The starting design, an 84-residue minibinder, sat with its β-sheet against the strands of a single-stranded DNA-binding protein from Bifidobacterium. All structures and binding outcomes described here were computed, and none was measured.

Target sequence: MALDPSIAVIRGRLAADPELRTTRGGANVASFRVLSSGWERDTAGQRVDVTPTSWQCEAWRDLADHIGASLVKGSQVIITAHPRTDHYQTRDGADRWATRWVVDDIGASLKTATVQITRTRRDHTPGPSTPPASAPAPNPTGPATDPFAGYGQPDPGYDDYEQSDPEF

Starting binder sequence: GKSLDLPAGLVIYKAVPDPDDPDDEDYRLIVEAASGEVFFAYIGPENKATFDPSVNLSDEEKQALQDLAKAVEEYEKAFERLNQ

Modelled complex:
Amino acid sequence: MALDPSIAVIRGRLAADPELRTTRGGANVASFRVLSSGWERDTAGQRVDVTPTSWQCEAWRDLADHIGASLVKGSQVIITAHPRTDHYQTRDGADRWATRWVVDDIGASLKTATVQITRTRRDHTPGPSTPPASAPAPNPTGPATDPFAGYGQPDPGYDDYEQSDPEF
Amino acid sequence: GKSLDLPAGLVIYKAVPDPDDPDDEDYRLIVEAASGEVFFAYIGPENKATFDPSVNLSDEEKQALQDLAKAVEEYEKAFERLNQ
């Protein structure tokens, strides 16, 4: 849980095709870098491009799969993400920080492209029938009467005397 | 500060369990390439090391990361046998 949560909106292009991996726990992850371009004025007042800001991103599970199936090097995207930062020291003892951005959501930018939407279907696993009645109720300690038996207090009734309502 | 030198000029500054999934046992590495570029790499199942493909590594650098992944897996298997 973040004590001081942060979220960024990032616009840019993929620097390379996403790298997909499956963790030891079986989760799919996509790793990719996004480059955000910009410009500034030089001392002569001319607009010049600046070095792009580089965002190291990762996305998890179904989103990772969809990214790998949809996006390639050069894809323009809009991302919401939150940061995760690691601290380390160099050999000379200097403190350094490396940040990765965990993607909350991502979309293809339509400023430079059109897209065709393919809705992914949920897997059609045949729903199991309720297991044959061998599954005990989660609370097998007696067939409890409704736990709200004590709360089954009579509604005090809307029979407040002020509810006599002359139509009027 | 502490670091681990690998062949081909790679330097590992940190290796921690990846904390984003409590059931995840991958290692996240902070790596400096011979070019000076710092990037994240991961050691996952099946002796695989993965990293951001936009990082331009030589074949020797890639091999050094893969060799590290094999070494880590070999040690983990040995520890599992000792703990049975």
């Amino acid at each position: 849980m973040a004590l001081d949560p942060s979220i960024a909106v990032i616009r840019g292009r993929l620097a390379a095709d996403p790298e997909l991996r499956t963790t030891r726990g079986g989760a799919n992850v996509a790793s990719f870098r996004v480059l955000s371009s910009g410009w500034e004025r030089d001392t002569a007042g001319q607009r010049v491009d600046v070095t792009p800001t580089s965002w190291q991103c990762e996305a998890w599970r179904d989103l990772a799969d969809h990214i790998g199936a949809s996006l390639v090097k050069g894809s323009q995207v809009i991302i919401t993400a939150h940061p995760r930062t690691d601290h380390y020291q160099t050999r000379d003892g200097a403190d350094r920080w490396a940040t990765r951005w965990v993607v909350d959501d991502i979309g293809a930018s339509l400023k430079t492209a059109t897209v065709q939407i393919t809705r992914t279907r949920r897997d059609h696993t045949p729903g199991p029938s309720t297991p044959p009645a061998s599954a005990p109720a989660p609370n097998p300690t007696g067939p409890a009467t409704d736990p709200f038996a004590g709360y089954g207090q009579p509604d005090p009734g809307y029979d407040d005397y002020e509810q006599s309502d002359p139509e009027f | 500060g502490k670091s681990l030198d690998l062949p081909a000029g790679l330097v590992i500054y940190k290796a921690v369990p990846d904390p984003d999934d409590p059931d995840d046992e991958d290692y996240r590495l902070i790596v400096e390439a011979a070019s000076g570029e710092v990037f994240f790499a991961y050691i996952g199942p099946e002796n695989k090391a993965t990293f951001d493909p936009s990082v331009n590594l030589s074949d020797e650098e890639k091999q050094a990361l893969q060799d590290l992944a094999k070494a880590v897996e070999e040690y983990e298997k040995a520890f599992e046998r000792l703990n049975q």

The binder's Y13, I30, F40 and Y42 formed a largely nonpolar band across the target, from Y88 and T90 past A98 to R21. Around it, binder carboxylates paired with target arginines, including D5 with R91 and both E37 and D52 with R33. A very acidic binder stretch, D18 to D26, lay near the target's R21, R24 and E58.

The first variant, S3E/Y42R, lowered predicted affinity and was set aside. On the binder, S3 had hydrogen-bonded to the target's R91, while Y42, on strand 4, had leaned on R21 and hydrogen-bonded to E58. The variant could not be placed reliably, so its contacts are unknown. An arginine facing R21 may have been repelled, but either mutation could have been responsible.

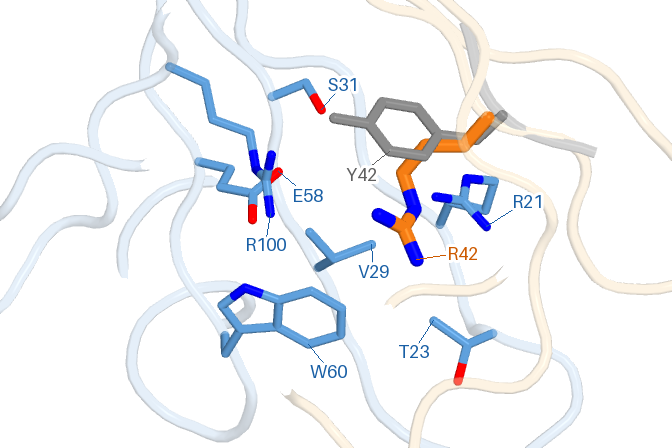
Y42R, with the old side chain in gray, the new one in orange, and target residues including R21, E58 and R100 in blue. These views use one predicted model apiece and draw its polar contacts as dashes; some don't hold up in repeat predictions, and the text doesn't count them.

Introduced into the starting binder, D24K improved predicted binding, and this variant became the working design. The loop aspartate had rested against the target's T23, whereas the lysine found no lasting partner. Nearby, the binder's D26 gained a salt bridge to R24, and its D18 and D20 no longer sat close to the target's E58, although D18 lost its bridge to R100. The benefit may have come from the loop settling with less charge repulsion.

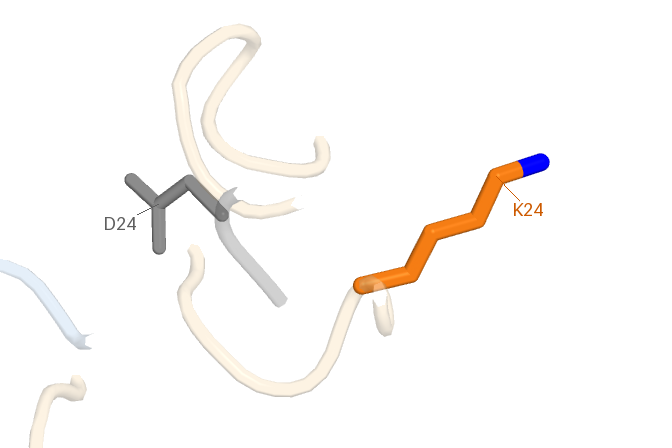
D24K, with the earlier binder laid onto the new pose and no target residue near enough to draw.

Y13V/F51Y was predicted to disfavor complex formation strongly. On binder strand 2, Y13 had covered the target's Y88 and T90; valine reached only Y88, and the hydrogen bond from the binder's S3 to R91 disappeared. Position 51 only grazed the target's E19 with either ring. That makes the shortened side chain at 13 the likelier cause, though it was not tested alone.

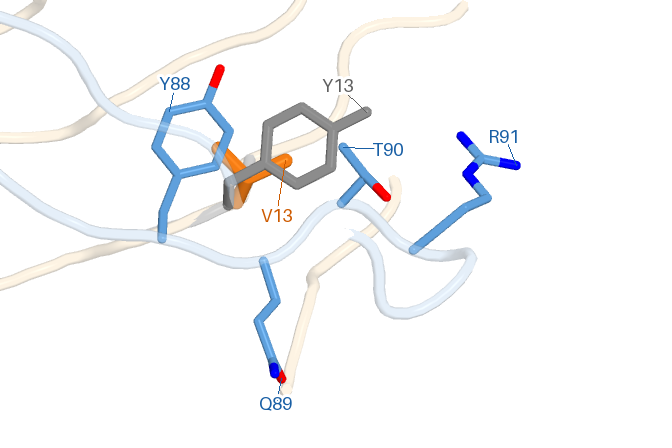
Y13V beside target residues Y88, Q89, T90 and R91.

Predicted affinity went up with E25K, which joined the working design. The binder's glutamate had lain against the target's R24, and the lysine made only glancing contact with it. The contacts do not explain the gain, and charge alone would have argued for keeping an acid beside an arginine.

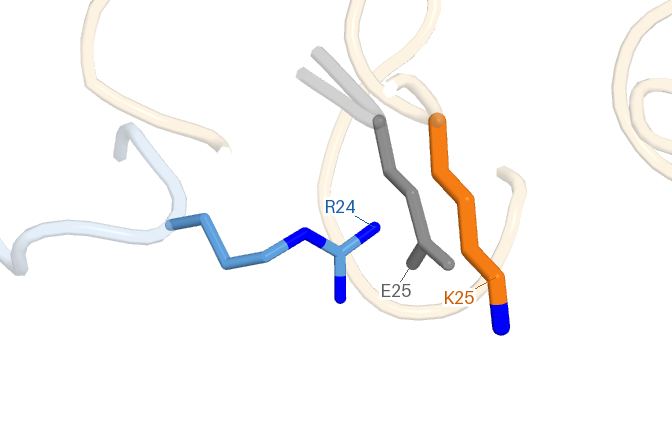
E25K beside the target's R24.

In this binder, D5Q/Y42A was a large setback for modelled binding. On strand 1, the salt bridge from D5 to the target's R91 became a hydrogen bond. Alanine at 42 still touched R21, though with much less surface to offer than a ring. The binder's R28 also switched from the target's D86 to E58, coming close to the like-charged R21. The lost charge, the lost bulk and this rearrangement could all have contributed.

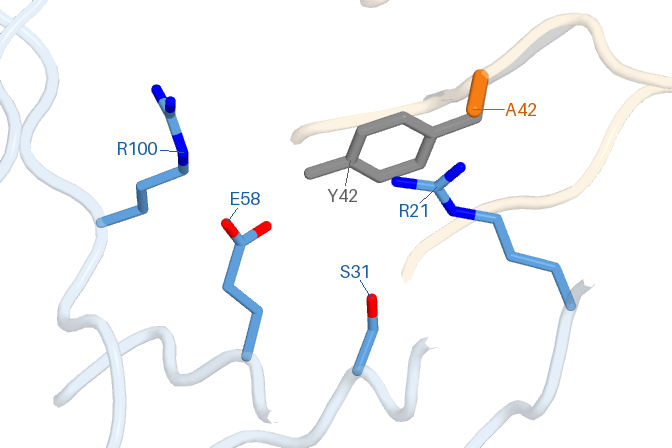
Y42A among target residues R21, S31, E58 and R100.

I30E/Y42E was expected to make complex formation far less favorable. The binder's I30, on strand 3, had nestled against the target's D86 and Y88, and Y42 against R21. No dependable pose emerged for the variant. Both mutations put charge into the nonpolar band, where shedding water is costly, and a glutamate at 30 would plausibly also repel D86.

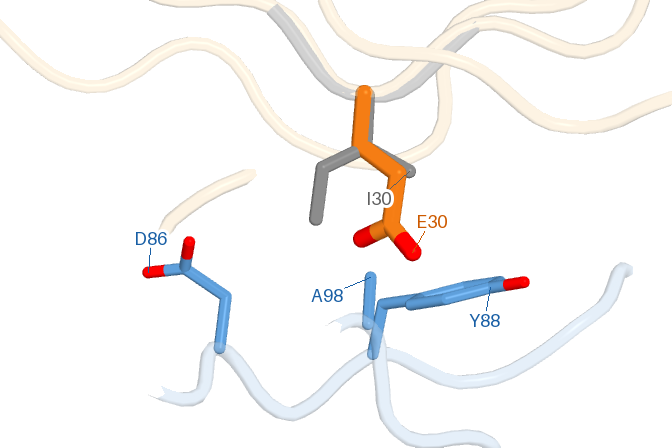
I30E laid onto the earlier design's pose, with target residues D86, Y88 and A98.

Computed affinity stayed about level with E37Q, and the mutation was not kept. On binder strand 4, E37 had formed a salt bridge with the target's R33, while glutamine held no persistent contact. That bridge seemed dispensable, perhaps because the binder's D52 also engaged R33.

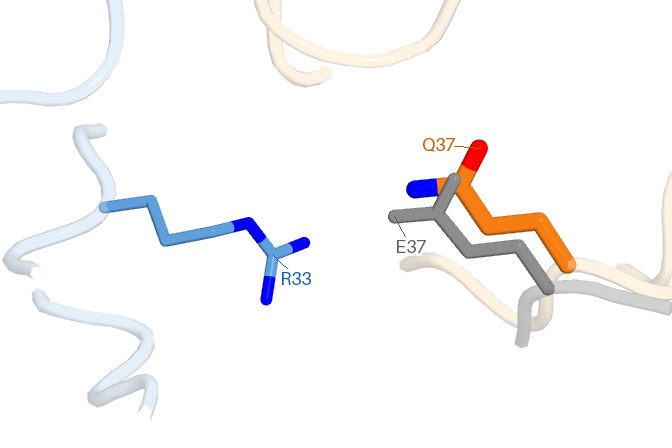
E37Q near the target's R33.

Added to the working design, D18T/P45A improved predicted binding, and both mutations were carried forward. By then the binder's D18 only brushed the target's T23, and threonine had no stable partner. P45, on strand 4, had lain along the target's T22, T23 and R24; alanine settled against T22 and made a backbone-to-backbone hydrogen bond with it. Proline lacks an amide hydrogen, so restoring that donor is an attractive explanation, although removing the charge at 18 may also have mattered.

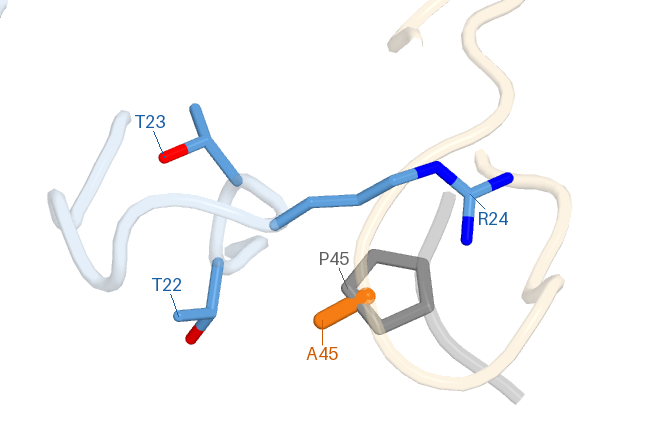
P45A alongside target residues T22, T23 and R24.

F40D was predicted to work heavily against complex formation. The phenylalanine, on binder strand 4, had fitted among the target's Q56, A98, T99 and R100. Aspartate scarcely reached R100, and the binder's S3 and T50 lost their respective contacts with R91 and R21. As a single mutation, this pointed clearly to the ring, which probably covered the nonpolar parts of those side chains as a short carboxylate could not.

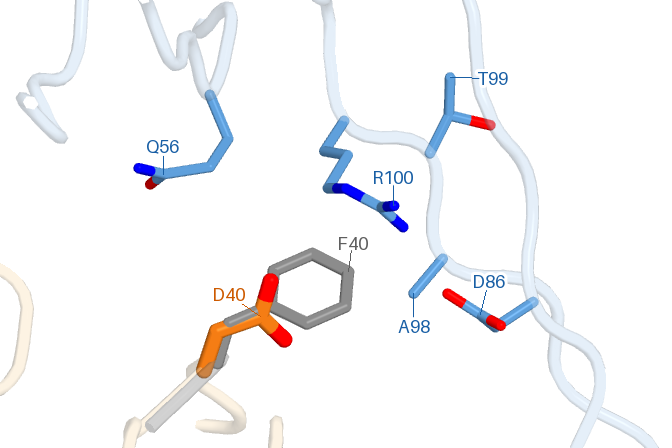
F40D among target residues Q56, D86, A98, T99 and R100.

With Y13V/G44P, predicted affinity fell sharply. Valine at binder position 13 again kept the target's Y88 and lost T90. Proline at 44 preserved the glycine's backbone hydrogen bond to R24 and added contact with R21, but the binder's A45 no longer rested on T22, nor its T50 on R21. Proline may have distorted the end of strand 4, though its effect cannot be separated from the valine's.

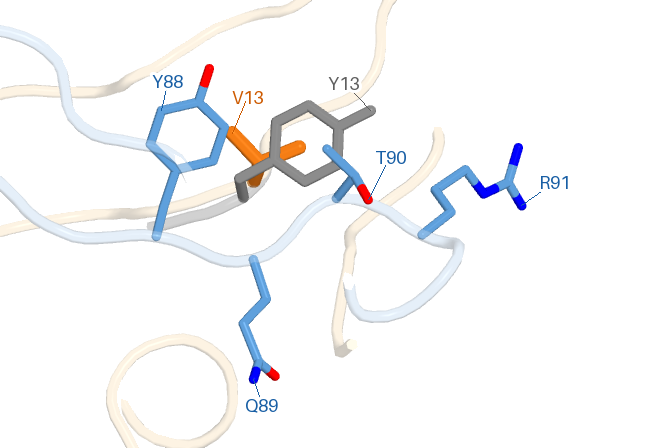
Y13V in the Y13V/G44P variant, with target residues Y88 through R91.

Introducing I30M/D52H set modelled binding back a long way. Methionine retained the isoleucine's contacts with the target's D86 and Y88 and also reached A98. In a binder loop, histidine at 52 stayed against Q56 but traded the salt bridge to R33 for contact and backbone hydrogen bonding with the target's F32 and R33. The lost charge pair or the more flexible methionine may have outweighed these additions.

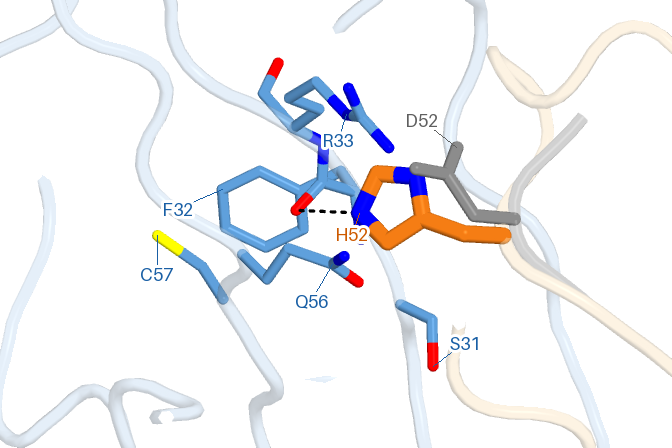
D52H with target residues including F32, R33 and Q56.

Y42W was predicted to leave complex formation essentially unaffected, and the working design kept its tyrosine. Tryptophan maintained the contact with the target's R21 and extended to S31, while the binder's P53 lost touch with A16. Either aromatic face could apparently lie against the arginine.

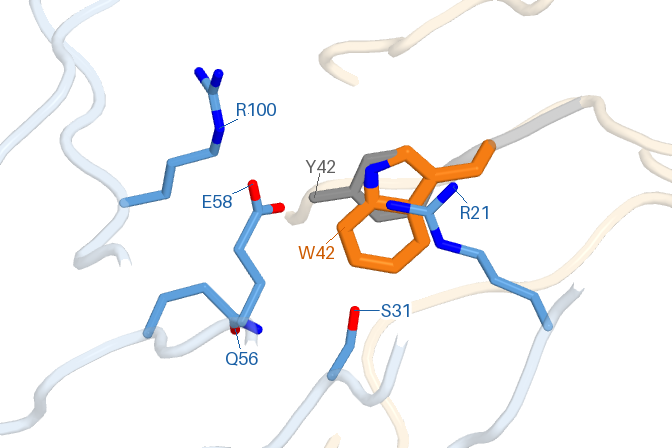
Y42W with target residues including R21, S31 and E58.

Computed affinity dropped steeply with G44W. The binder's backbone still hydrogen-bonded to the target's R24, and the new ring met R21, T23 and V29. However, the binder's S3 lost its bond to R91, and A45 no longer sat against T22, as had happened in the variant with proline at 44. Glycine may be what allowed this part of the strand to seat closely.

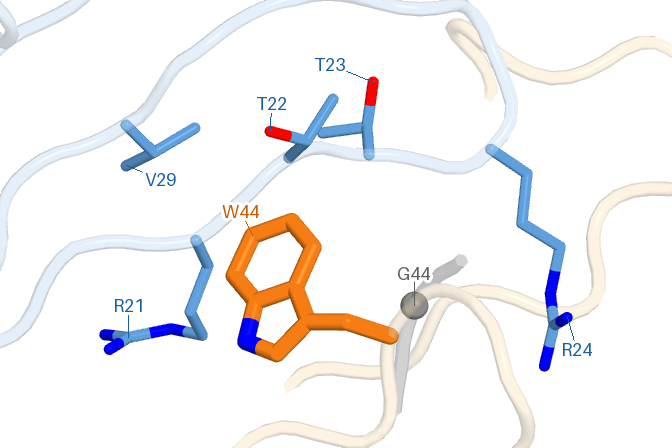
G44W among target residues R21, T22, T23, R24 and V29.

In the working design, N47D was a neutral change for predicted binding and was not retained. On binder strand 5, a hydrogen bond to the target's R24 became a salt bridge. Since the binder's D26 already paired with that arginine, another carboxylate may have had little to add.

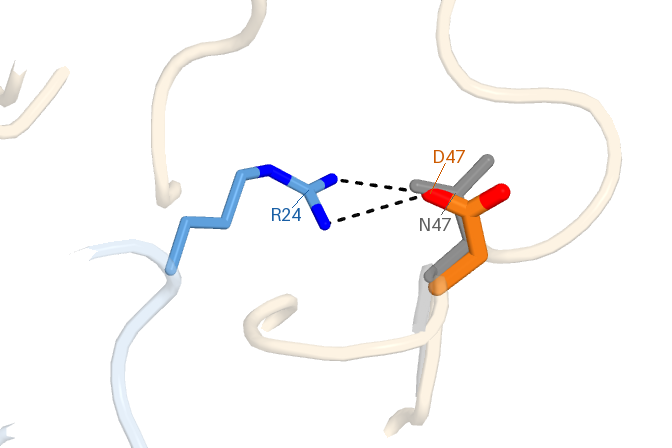
N47D beside the target's R24.

V11Y/I43Q was expected to disfavor the complex severely. The binder's V11, on strand 2, had only skimmed the target's R91, as had I43, on strand 4, with R24. The variant gave no trustworthy placement, and such slight original contacts do not account for the loss. One or both residues may have supported the binder's own fold.

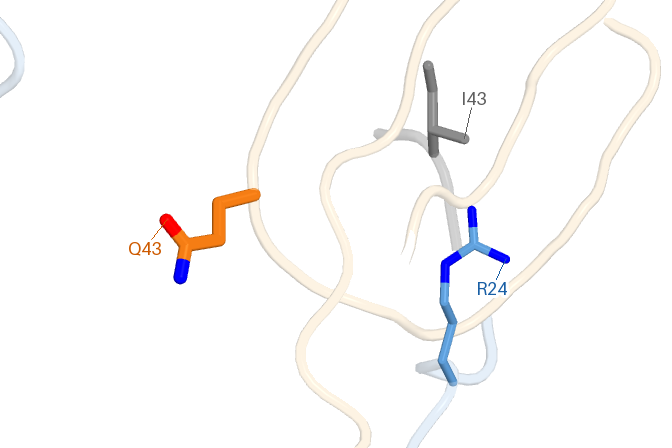
I43Q laid onto the earlier design's pose, with the target's R24.

The best design overall was D18T/D24K/E25K/P45A, which had a confidently modelled interface and was predicted to bind far better than the start.

Final binder sequence: GKSLDLPAGLVIYKAVPTPDDPDKKDYRLIVEAASGEVFFAYIGAENKATFDPSVNLSDEEKQALQDLAKAVEEYEKAFERLNQ

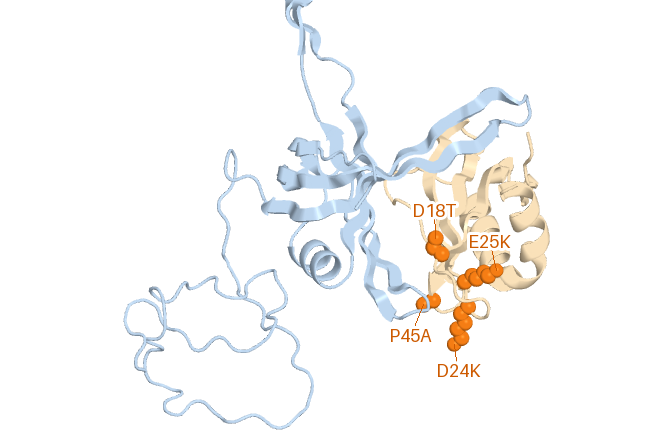
The final complex, with the target in pale blue, the binder in pale orange and the side chains that differ from the start as orange spheres.

Against this target, the predictions favor a binder sheet carrying large nonpolar side chains. The clearest case is F40, against the target's Q56 and A98 to R100. An aromatic at binder position 42 facing R21, tyrosine at 13 over Y88 and T90, and isoleucine at 30 also appear preferred, although the losses at those positions all came from paired mutations. Along the target's T22 to R24, the predictions favor backbone contact, with glycine at binder position 44 and probably a free amide, such as alanine's, at 45.

At the rim, they favor a less acidic binder loop, with lysines at 24 and 25. The binder's D5 and D52, facing R91 and R33, are prudent to keep, as are V11 and I43, whereas salt bridges from 37 or 47 made little difference. The changes to avoid are those that shrink or charge the nonpolar band or add bulk at 44, even when a substitution brings new contacts.